Mutating a minibinder against a DUF4136 domain-containing protein

Target, from a Paracoccaceae bacterium (possibly one domain of the protein): MKLYFEMWKPLLILTFFFFTGCSISDYPSTITPAQPIGDFKLGHLVVKAEAAQKGFFSRNASKTVLEETLKKKLSKSLVNQNGEHFFHISVVVSGYVLAQPGIPILLSPKSVLILDVFLFDDQTQKKVFEKPTRFTIFESFSTDTLLGTGLTLTAEEQLDDLTTIAVYKISNWLVKNKEVFNKKL

Starting binder, 66 residues: QQIPGSKLSEKQVEKMISAYEKLYIKLFKKFLKEVKKDEPEVLKDPKKAAKAWLDYFDKSLKEISQ

Co-folded model of the target and the binder:
Amino acid sequence: MKLYFEMWKPLLILTFFFFTGCSISDYPSTITPAQPIGDFKLGHLVVKAEAAQKGFFSRNASKTVLEETLKKKLSKSLVNQNGEHFFHISVVVSGYVLAQPGIPILLSPKSVLILDVFLFDDQTQKKVFEKPTRFTIFESFSTDTLLGTGLTLTAEEQLDDLTTIAVYKISNWLVKNKEVFNKKL
Amino acid sequence: QQIPGSKLSEKQVEKMISAYEKLYIKLFKKFLKEVKKDEPEVLKDPKKAAKAWLDYFDKSLKEISQ
Repeated sequence: MKLYFEMWKPLLILTFFFFTGCSISDYPSTITPAQPIGDFKLGHLVVKAEAAQKGFFSRNASKTVLEETLKKKLSKSLVNQNGEHFFHISVVVSGYVLAQPGIPILLSPKSVLILDVFLFDDQTQKKVFEKPTRFTIFESFSTDTLLGTGLTLTAEEQLDDLTTIAVYKISNWLVKNKEVFNKKL
Repeated sequence: QQIPGSKLSEKQVEKMISAYEKLYIKLFKKFLKEVKKDEPEVLKDPKKAAKAWLDYFDKSLKEISQ
């Protein structure tokens, strides 16, 4: 045998590792501290729902409840970051649908929450990104499973689900953008 | 509110997005008037309505941005 590729053995082991490492869960059901972001310390967190647009056939959500819930949950996720450089976060709630129980799925779309997120560098006092980052959050429970009955979820429970997922996605987005917060010690 | 060691206050952060929020509301109202007149069928499909709105908003921002 003329092939000297000892490298193929490690590659096969690595492939098996990836194959067996299937995700158990897509989203957490509770708020947990974010992974380390880098040189990041949470400054001000502002949530504004004044511009929020309710979709057709949606149940109502209180704009105050949206603001307070997202602020509380996102703060809880990010408060333990121990960087020295302050960043400020603003969240604009752009729209939502809280799917009604008992309406056929054709007429009542999946529950969704749409957010525009701004990140501000305290040192420069400017936006980190020129455009806000948009998050479109779908509910984790499929109301479609029970023909869109929604019998198991109140509007408050739908909002709780959507806001928990939103905070997870925003926090992960910050972690994935480590280049913005990365510094050499 | 002030955070020790931070340059920006909470009110300053609120002001930085206040113009965006007001513009969003203004442009959404304008979009609704135009689409109700020109293409009311778009509003009956939530996905088409959302896409049309986002395209309208992004186009409007580019025209305002210098």

The site centered on the target's strands. The binder's N-terminal loop lay against target His44, Phe86 and Asp122, while its first helix crossed Val46, Lys48, Phe118 and Phe120. All structures and binding effects were computed, and none was tested experimentally. Each step mutated the best binder so far, called the template. Contact partners below are target residues unless marked otherwise.

Step 1. Leucine 8 was changed to lysine and methionine 16 to tryptophan. Leu8 had rested on His88 and Gln125, its backbone hydrogen-bonding to His44 and Asp122; Met16 had touched Phe120 and Gln125. Compared with the template, the variant showed a large loss of predicted affinity. It could not be placed reliably, so the added charge, the added bulk or both may have been responsible.

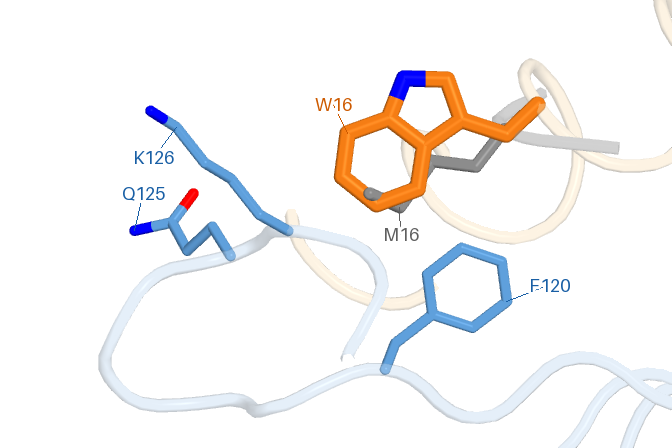
Methionine 16 to tryptophan, overlaid on the template's pose near target Phe120 and Gln125, with the old side chain gray, the new one orange and target residues blue. Each close-up shows one of several predicted models, with close polar atoms joined by dashes; the text follows the consensus of the predictions, so the two can differ.

Step 2. Tyrosine 20 was changed to phenylalanine. The tyrosine had hydrogen-bonded to Asp116 and lain against it, Phe118 and Pro132. Predicted binding worsened. The ring kept those neighbors and reached Val92, but the hydrogen bond was gone, suggesting that the carboxylate needed its hydroxyl partner.

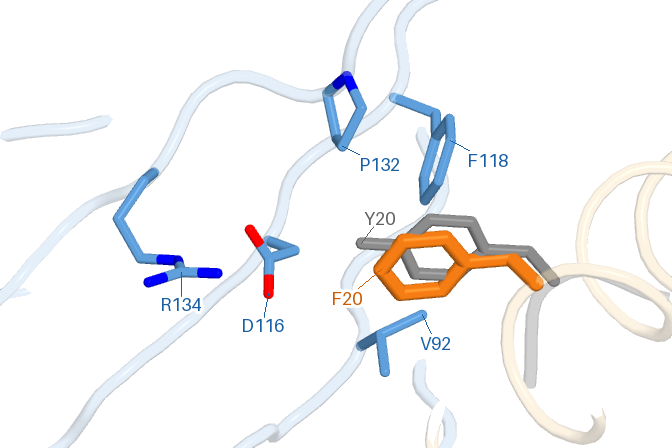
Tyrosine 20 to phenylalanine, beside target Asp116, Phe118 and Pro132.

Step 3. Serine 6 was changed to threonine and leucine 8 to glutamate. Ser6 had touched Phe86 and hydrogen-bonded to Asp122, while Leu8 had covered His88 and Gln125. Against the template, the pair sharply lowered predicted affinity. No dependable pose emerged. As in step 1, a charge had replaced Leu8, perhaps spoiling its nonpolar packing.

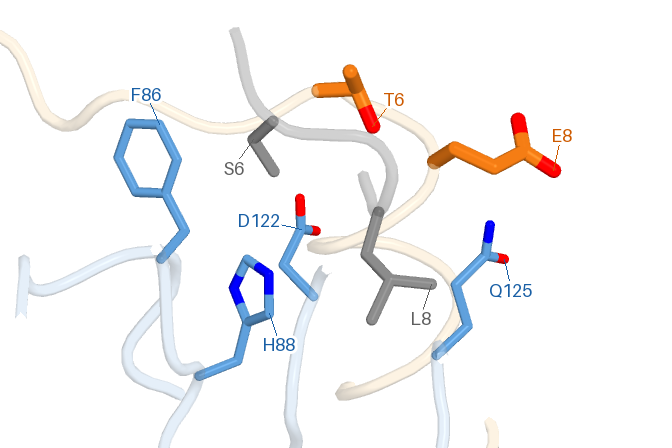
Serine 6 to threonine and leucine 8 to glutamate, overlaid on the template's pose near target Phe86, His88 and Asp122.

Step 4. Isoleucine 17 was changed to valine and glutamate 21 to arginine. Ile17 had nestled among Lys48, Ser90, Phe118 and Phe120, and Glu21 had touched Lys48. The model suggested much looser binding. Val17 reached only Ser90 and Phe118, while Arg21 met Val92 and formed a salt bridge with Glu50. The new ion pair apparently could not offset the thinner packing, though neither mutation was isolated.

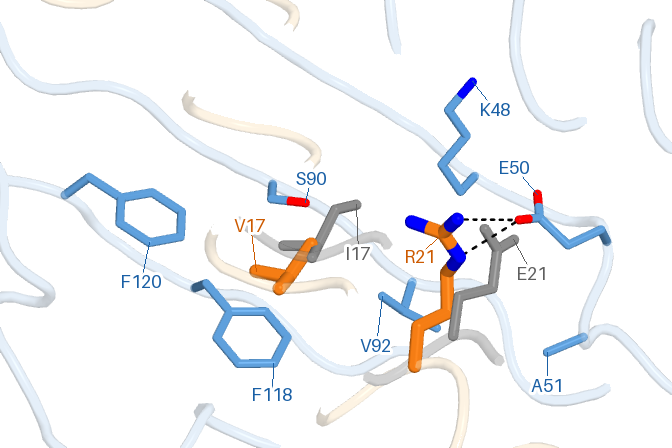
Isoleucine 17 to valine and glutamate 21 to arginine, near target Lys48, Glu50, Phe118 and Phe120.

Step 5. Isoleucine 3 was changed to serine and isoleucine 17 to leucine. Ile3 had covered Gly43, His44 and Phe86; Ile17 had sat against Phe118 and Phe120. The expected strength of binding shrank greatly. The pose was uncertain, leaving lost nonpolar surface at position 3 and altered branching at 17 as possible causes.

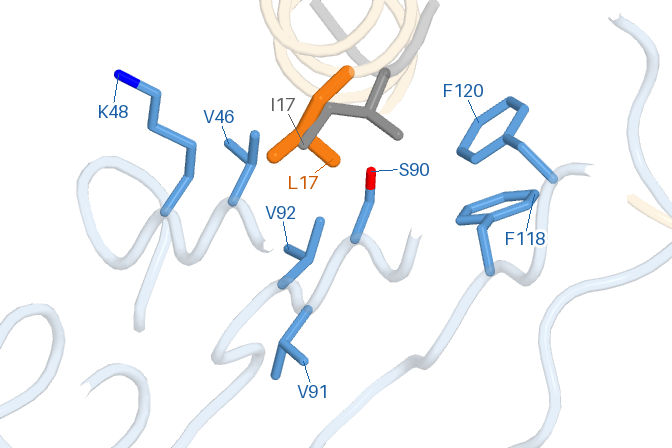
Isoleucine 17 to leucine, among target Lys48, Ser90, Phe118 and Phe120.

Step 6. Proline 4 was changed to phenylalanine and serine 9 to asparagine. These loop residues had only grazed Phe86 and His44, respectively. The variant was predicted to bind about as well as the template, which was retained. Both replacements stayed equally peripheral, which probably explained the tolerance.

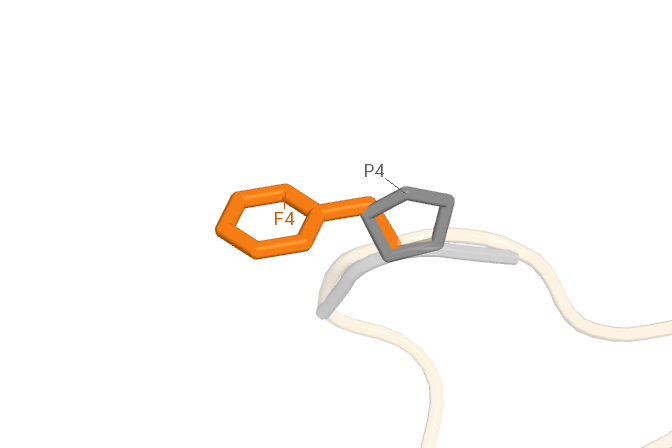
Proline 4 to phenylalanine, with no target residue near enough to draw.

Step 7. Glutamine 1 was changed to methionine and phenylalanine 28 to methionine. Gln1 had made a backbone hydrogen bond to His44, and Phe28 had leaned on Gln53. Relative to the template, the variant lost predicted affinity. Met1 merely brushed His44, while Met28 still met Gln53. Either the missing bond or the missing ring could have mattered.

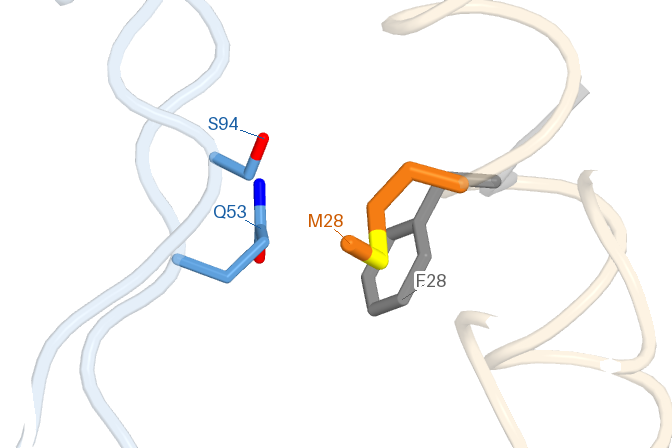
Phenylalanine 28 to methionine, near target Gln53 and Ser94.

Step 8. Serine 6, which had touched Phe86 and hydrogen-bonded to Asp122, was changed to threonine alone. Predicted binding improved, and this became the template. Thr6 lacked that hydrogen bond but fitted against Phe86, His88 and Asp122, and binder Glu14 gained a salt bridge with Lys48. The extra methyl probably seated the loop better. This also implicated Glu8 in the loss at step 3.

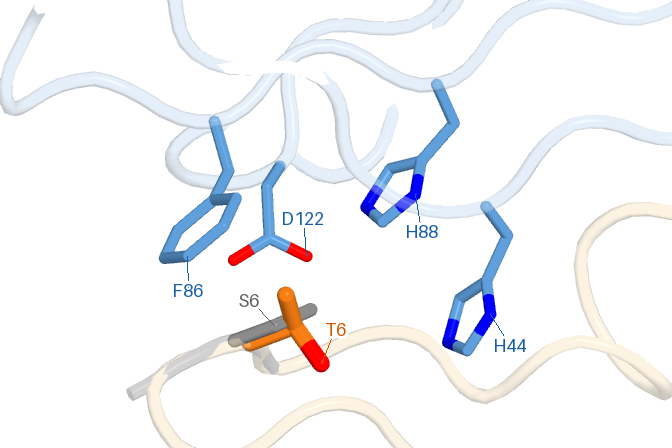
Serine 6 to threonine, beside target Phe86, His88 and Asp122.

Step 9. Tyrosine 24 was changed to histidine and alanine 52 to glutamate. Tyr24 had touched Ala51 and Ser94, hydrogen-bonding to the latter's backbone; Ala52 had no lasting contact. The pair kept predicted affinity near baseline and was not adopted. His24 retained both neighbors and a hydrogen bond to Ser94, apparently doing the same job, while Glu52 stayed clear of the target.

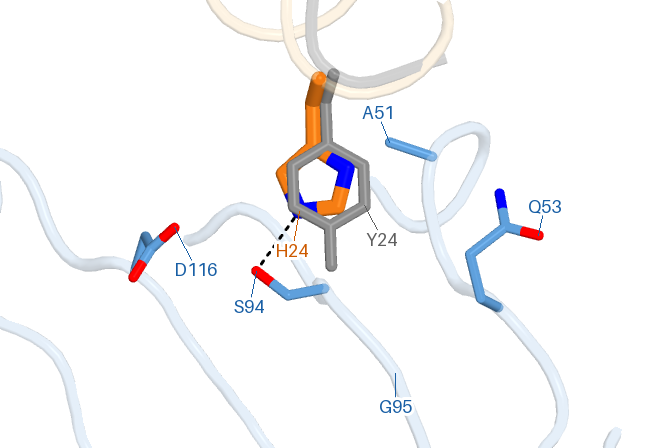
Tyrosine 24 to histidine, near target Ala51 and Ser94.

Step 10. Isoleucine 17, lodged among Lys48, Ser90, Phe118 and Phe120, was changed to tryptophan. Modeling indicated far looser binding than the template's. No credible pose was found. The indole was probably too large, and together with steps 4 and 5 this suggested a pocket closely matched to isoleucine.

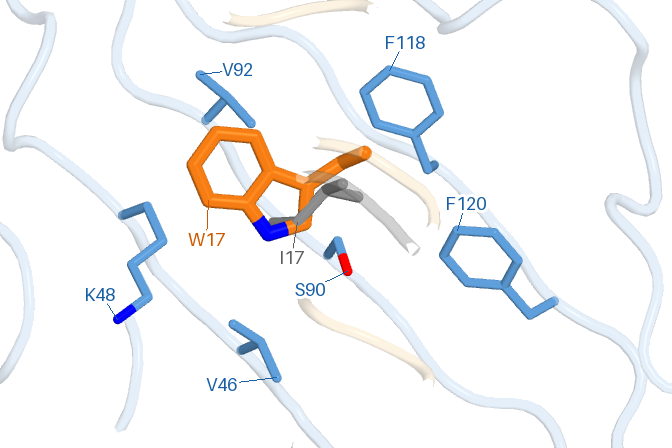
Isoleucine 17 to tryptophan, among target Lys48, Ser90, Phe118 and Phe120.

Step 11. Threonine 6 was changed to serine and leucine 54 to glutamine. Thr6 had contacted Phe86, His88 and Asp122; Leu54, in helix 3, had touched Ile114. The computed strength of binding fell. Ser6 regained its Asp122 hydrogen bond but lost His88. Gln54 hydrogen-bonded to Arg134, which lost its salt bridge with binder Asp58. Undoing step 8 plausibly explained at least part of the decline.

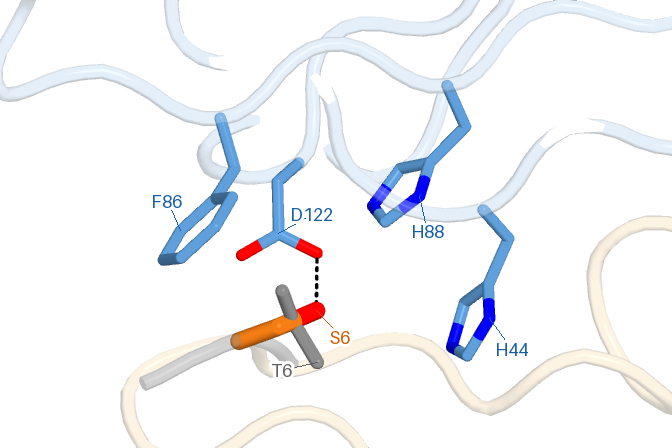
Threonine 6 to serine, beside target Phe86, His88 and Asp122.

Step 12. Threonine 6 was changed to leucine and phenylalanine 57 to tyrosine. Thr6 had sat against Phe86, His88 and Asp122, while Phe57 had skimmed Arg134. The mutations were predicted to make the binder bind worse. Leu6 added His44 and Tyr57 settled on Arg134, but binder Lys7 lost its packing against Asp122. Leucine may have crowded the loop, although the contacts gave no clear explanation.

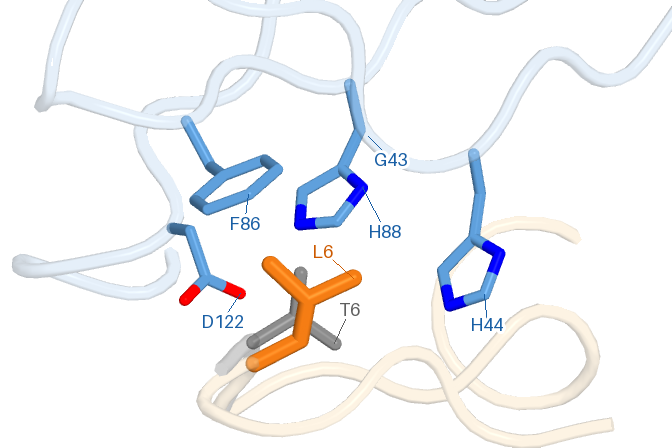
Threonine 6 to leucine, near target His44, Phe86, His88 and Asp122.

Step 13. Alanine 50 was changed to tyrosine and phenylalanine 57 to methionine, both in helix 3. Ala50 had made no persistent contact, and Phe57 had scarcely reached Arg134. The variant showed a large gain in predicted affinity and replaced the template. Tyr50 lay against Val97, Pro109 and Lys110, hydrogen-bonding to the Lys110 backbone. Met57 met Ser94 and Ile114 and made a backbone hydrogen bond to Arg134. Together they probably anchored helix 3, though their shares were unknown.

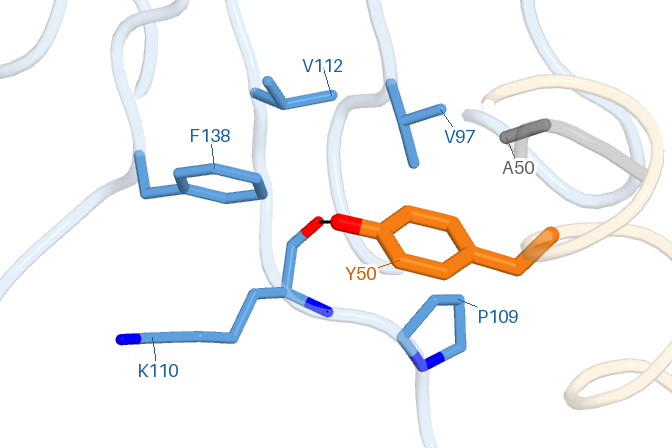
Alanine 50 to tyrosine near target Val97, Pro109 and Lys110, with the old binder overlaid on the new pose.

Step 14. Glutamate 21 was changed to methionine and tyrosine 24 to glutamine. Glu21 had touched Lys48, Ala51 and Val92; Tyr24 had rested on Ser94 and hydrogen-bonded to Arg134. Predicted binding improved, and both mutations were carried forward. Met21 kept those neighbors and added Glu50, while Gln24 hydrogen-bonded to Ser94 and Asp116. Removing a charge beside Ala51 and Val92 may have helped, as may the new hydrogen bonds.

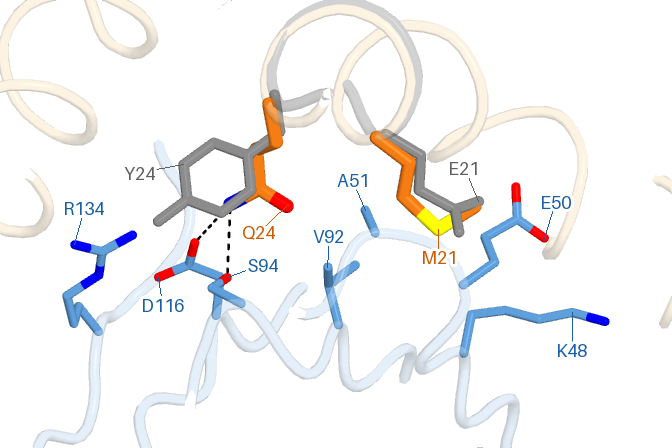
Glutamate 21 to methionine and tyrosine 24 to glutamine, near target Glu50, Val92, Ser94 and Asp116.

Step 15. Isoleucine 3, which had covered Gly43, His44 and Phe86, was changed to leucine. This left predicted affinity about level, and the template stayed. Leu3 lost Phe86 but kept Gly43 and His44, so a similar nonpolar side chain seemed sufficient.

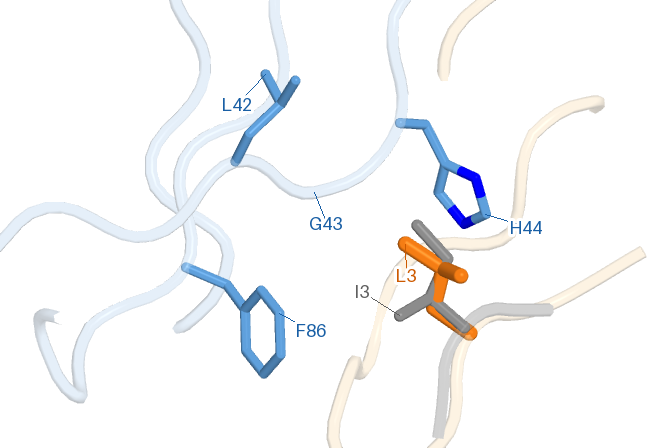
Isoleucine 3 to leucine, near target Gly43, His44 and Phe86.

Step 16. Glutamine 24 was changed to glutamate and serine 60 to threonine. Gln24 had hydrogen-bonded to Ser94 and Asp116, and Ser60 had brushed Arg134. The modeled complex suggested little change in binding, and neither mutation was kept. Glu24 still bonded to Ser94 and gained a salt bridge with Arg134, possibly canceled by repulsion from Asp116. Thr60 made no regular contact.

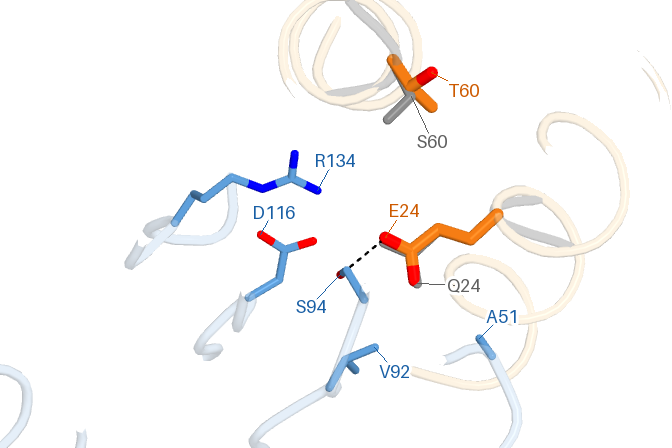
Glutamine 24 to glutamate and serine 60 to threonine, near target Ser94, Asp116 and Arg134.

The best design came from step 14. It carried Thr6, Met21, Gln24, Tyr50 and Met57, had a confidently modeled interface, and was predicted to bind far better than the start.

Final binder: QQIPGTKLSEKQVEKMISAYMKLQIKLFKKFLKEVKKDEPEVLKDPKKAYKAWLDYMDKSLKEISQ

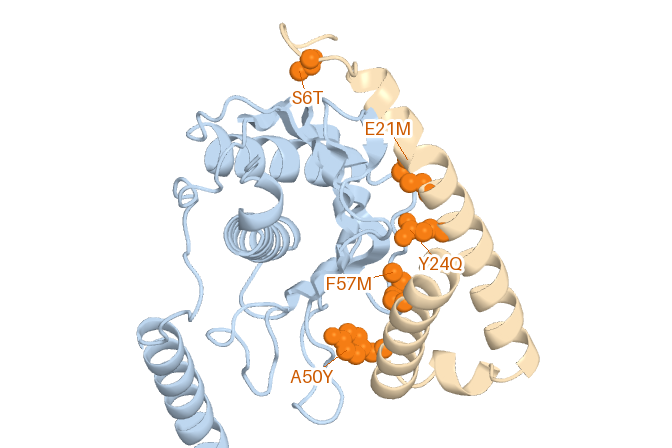
The final complex, with the target pale blue, the binder pale orange and side chains that differ from the start as orange spheres.

The predictions favored three binder regions. The loop did best with a nonpolar residue at 3, threonine at 6 and leucine at 8, around target His44, Phe86 and His88. Helix 1 favored isoleucine at 17 against target Phe118 and Phe120, tyrosine at 20 bonding to Asp116, and methionine at 21 paired with a hydrogen-bonding residue at 24. Helix 3 favored tyrosine at 50 with methionine at 57, flanking the unmutated binder Trp53, which contacted target Phe56, Tyr96 and Val112. The predictions argued against losing the hydroxyl at 20 or enlarging 17 and, from combined mutations only, against a charge at 8 or valine or leucine at 17.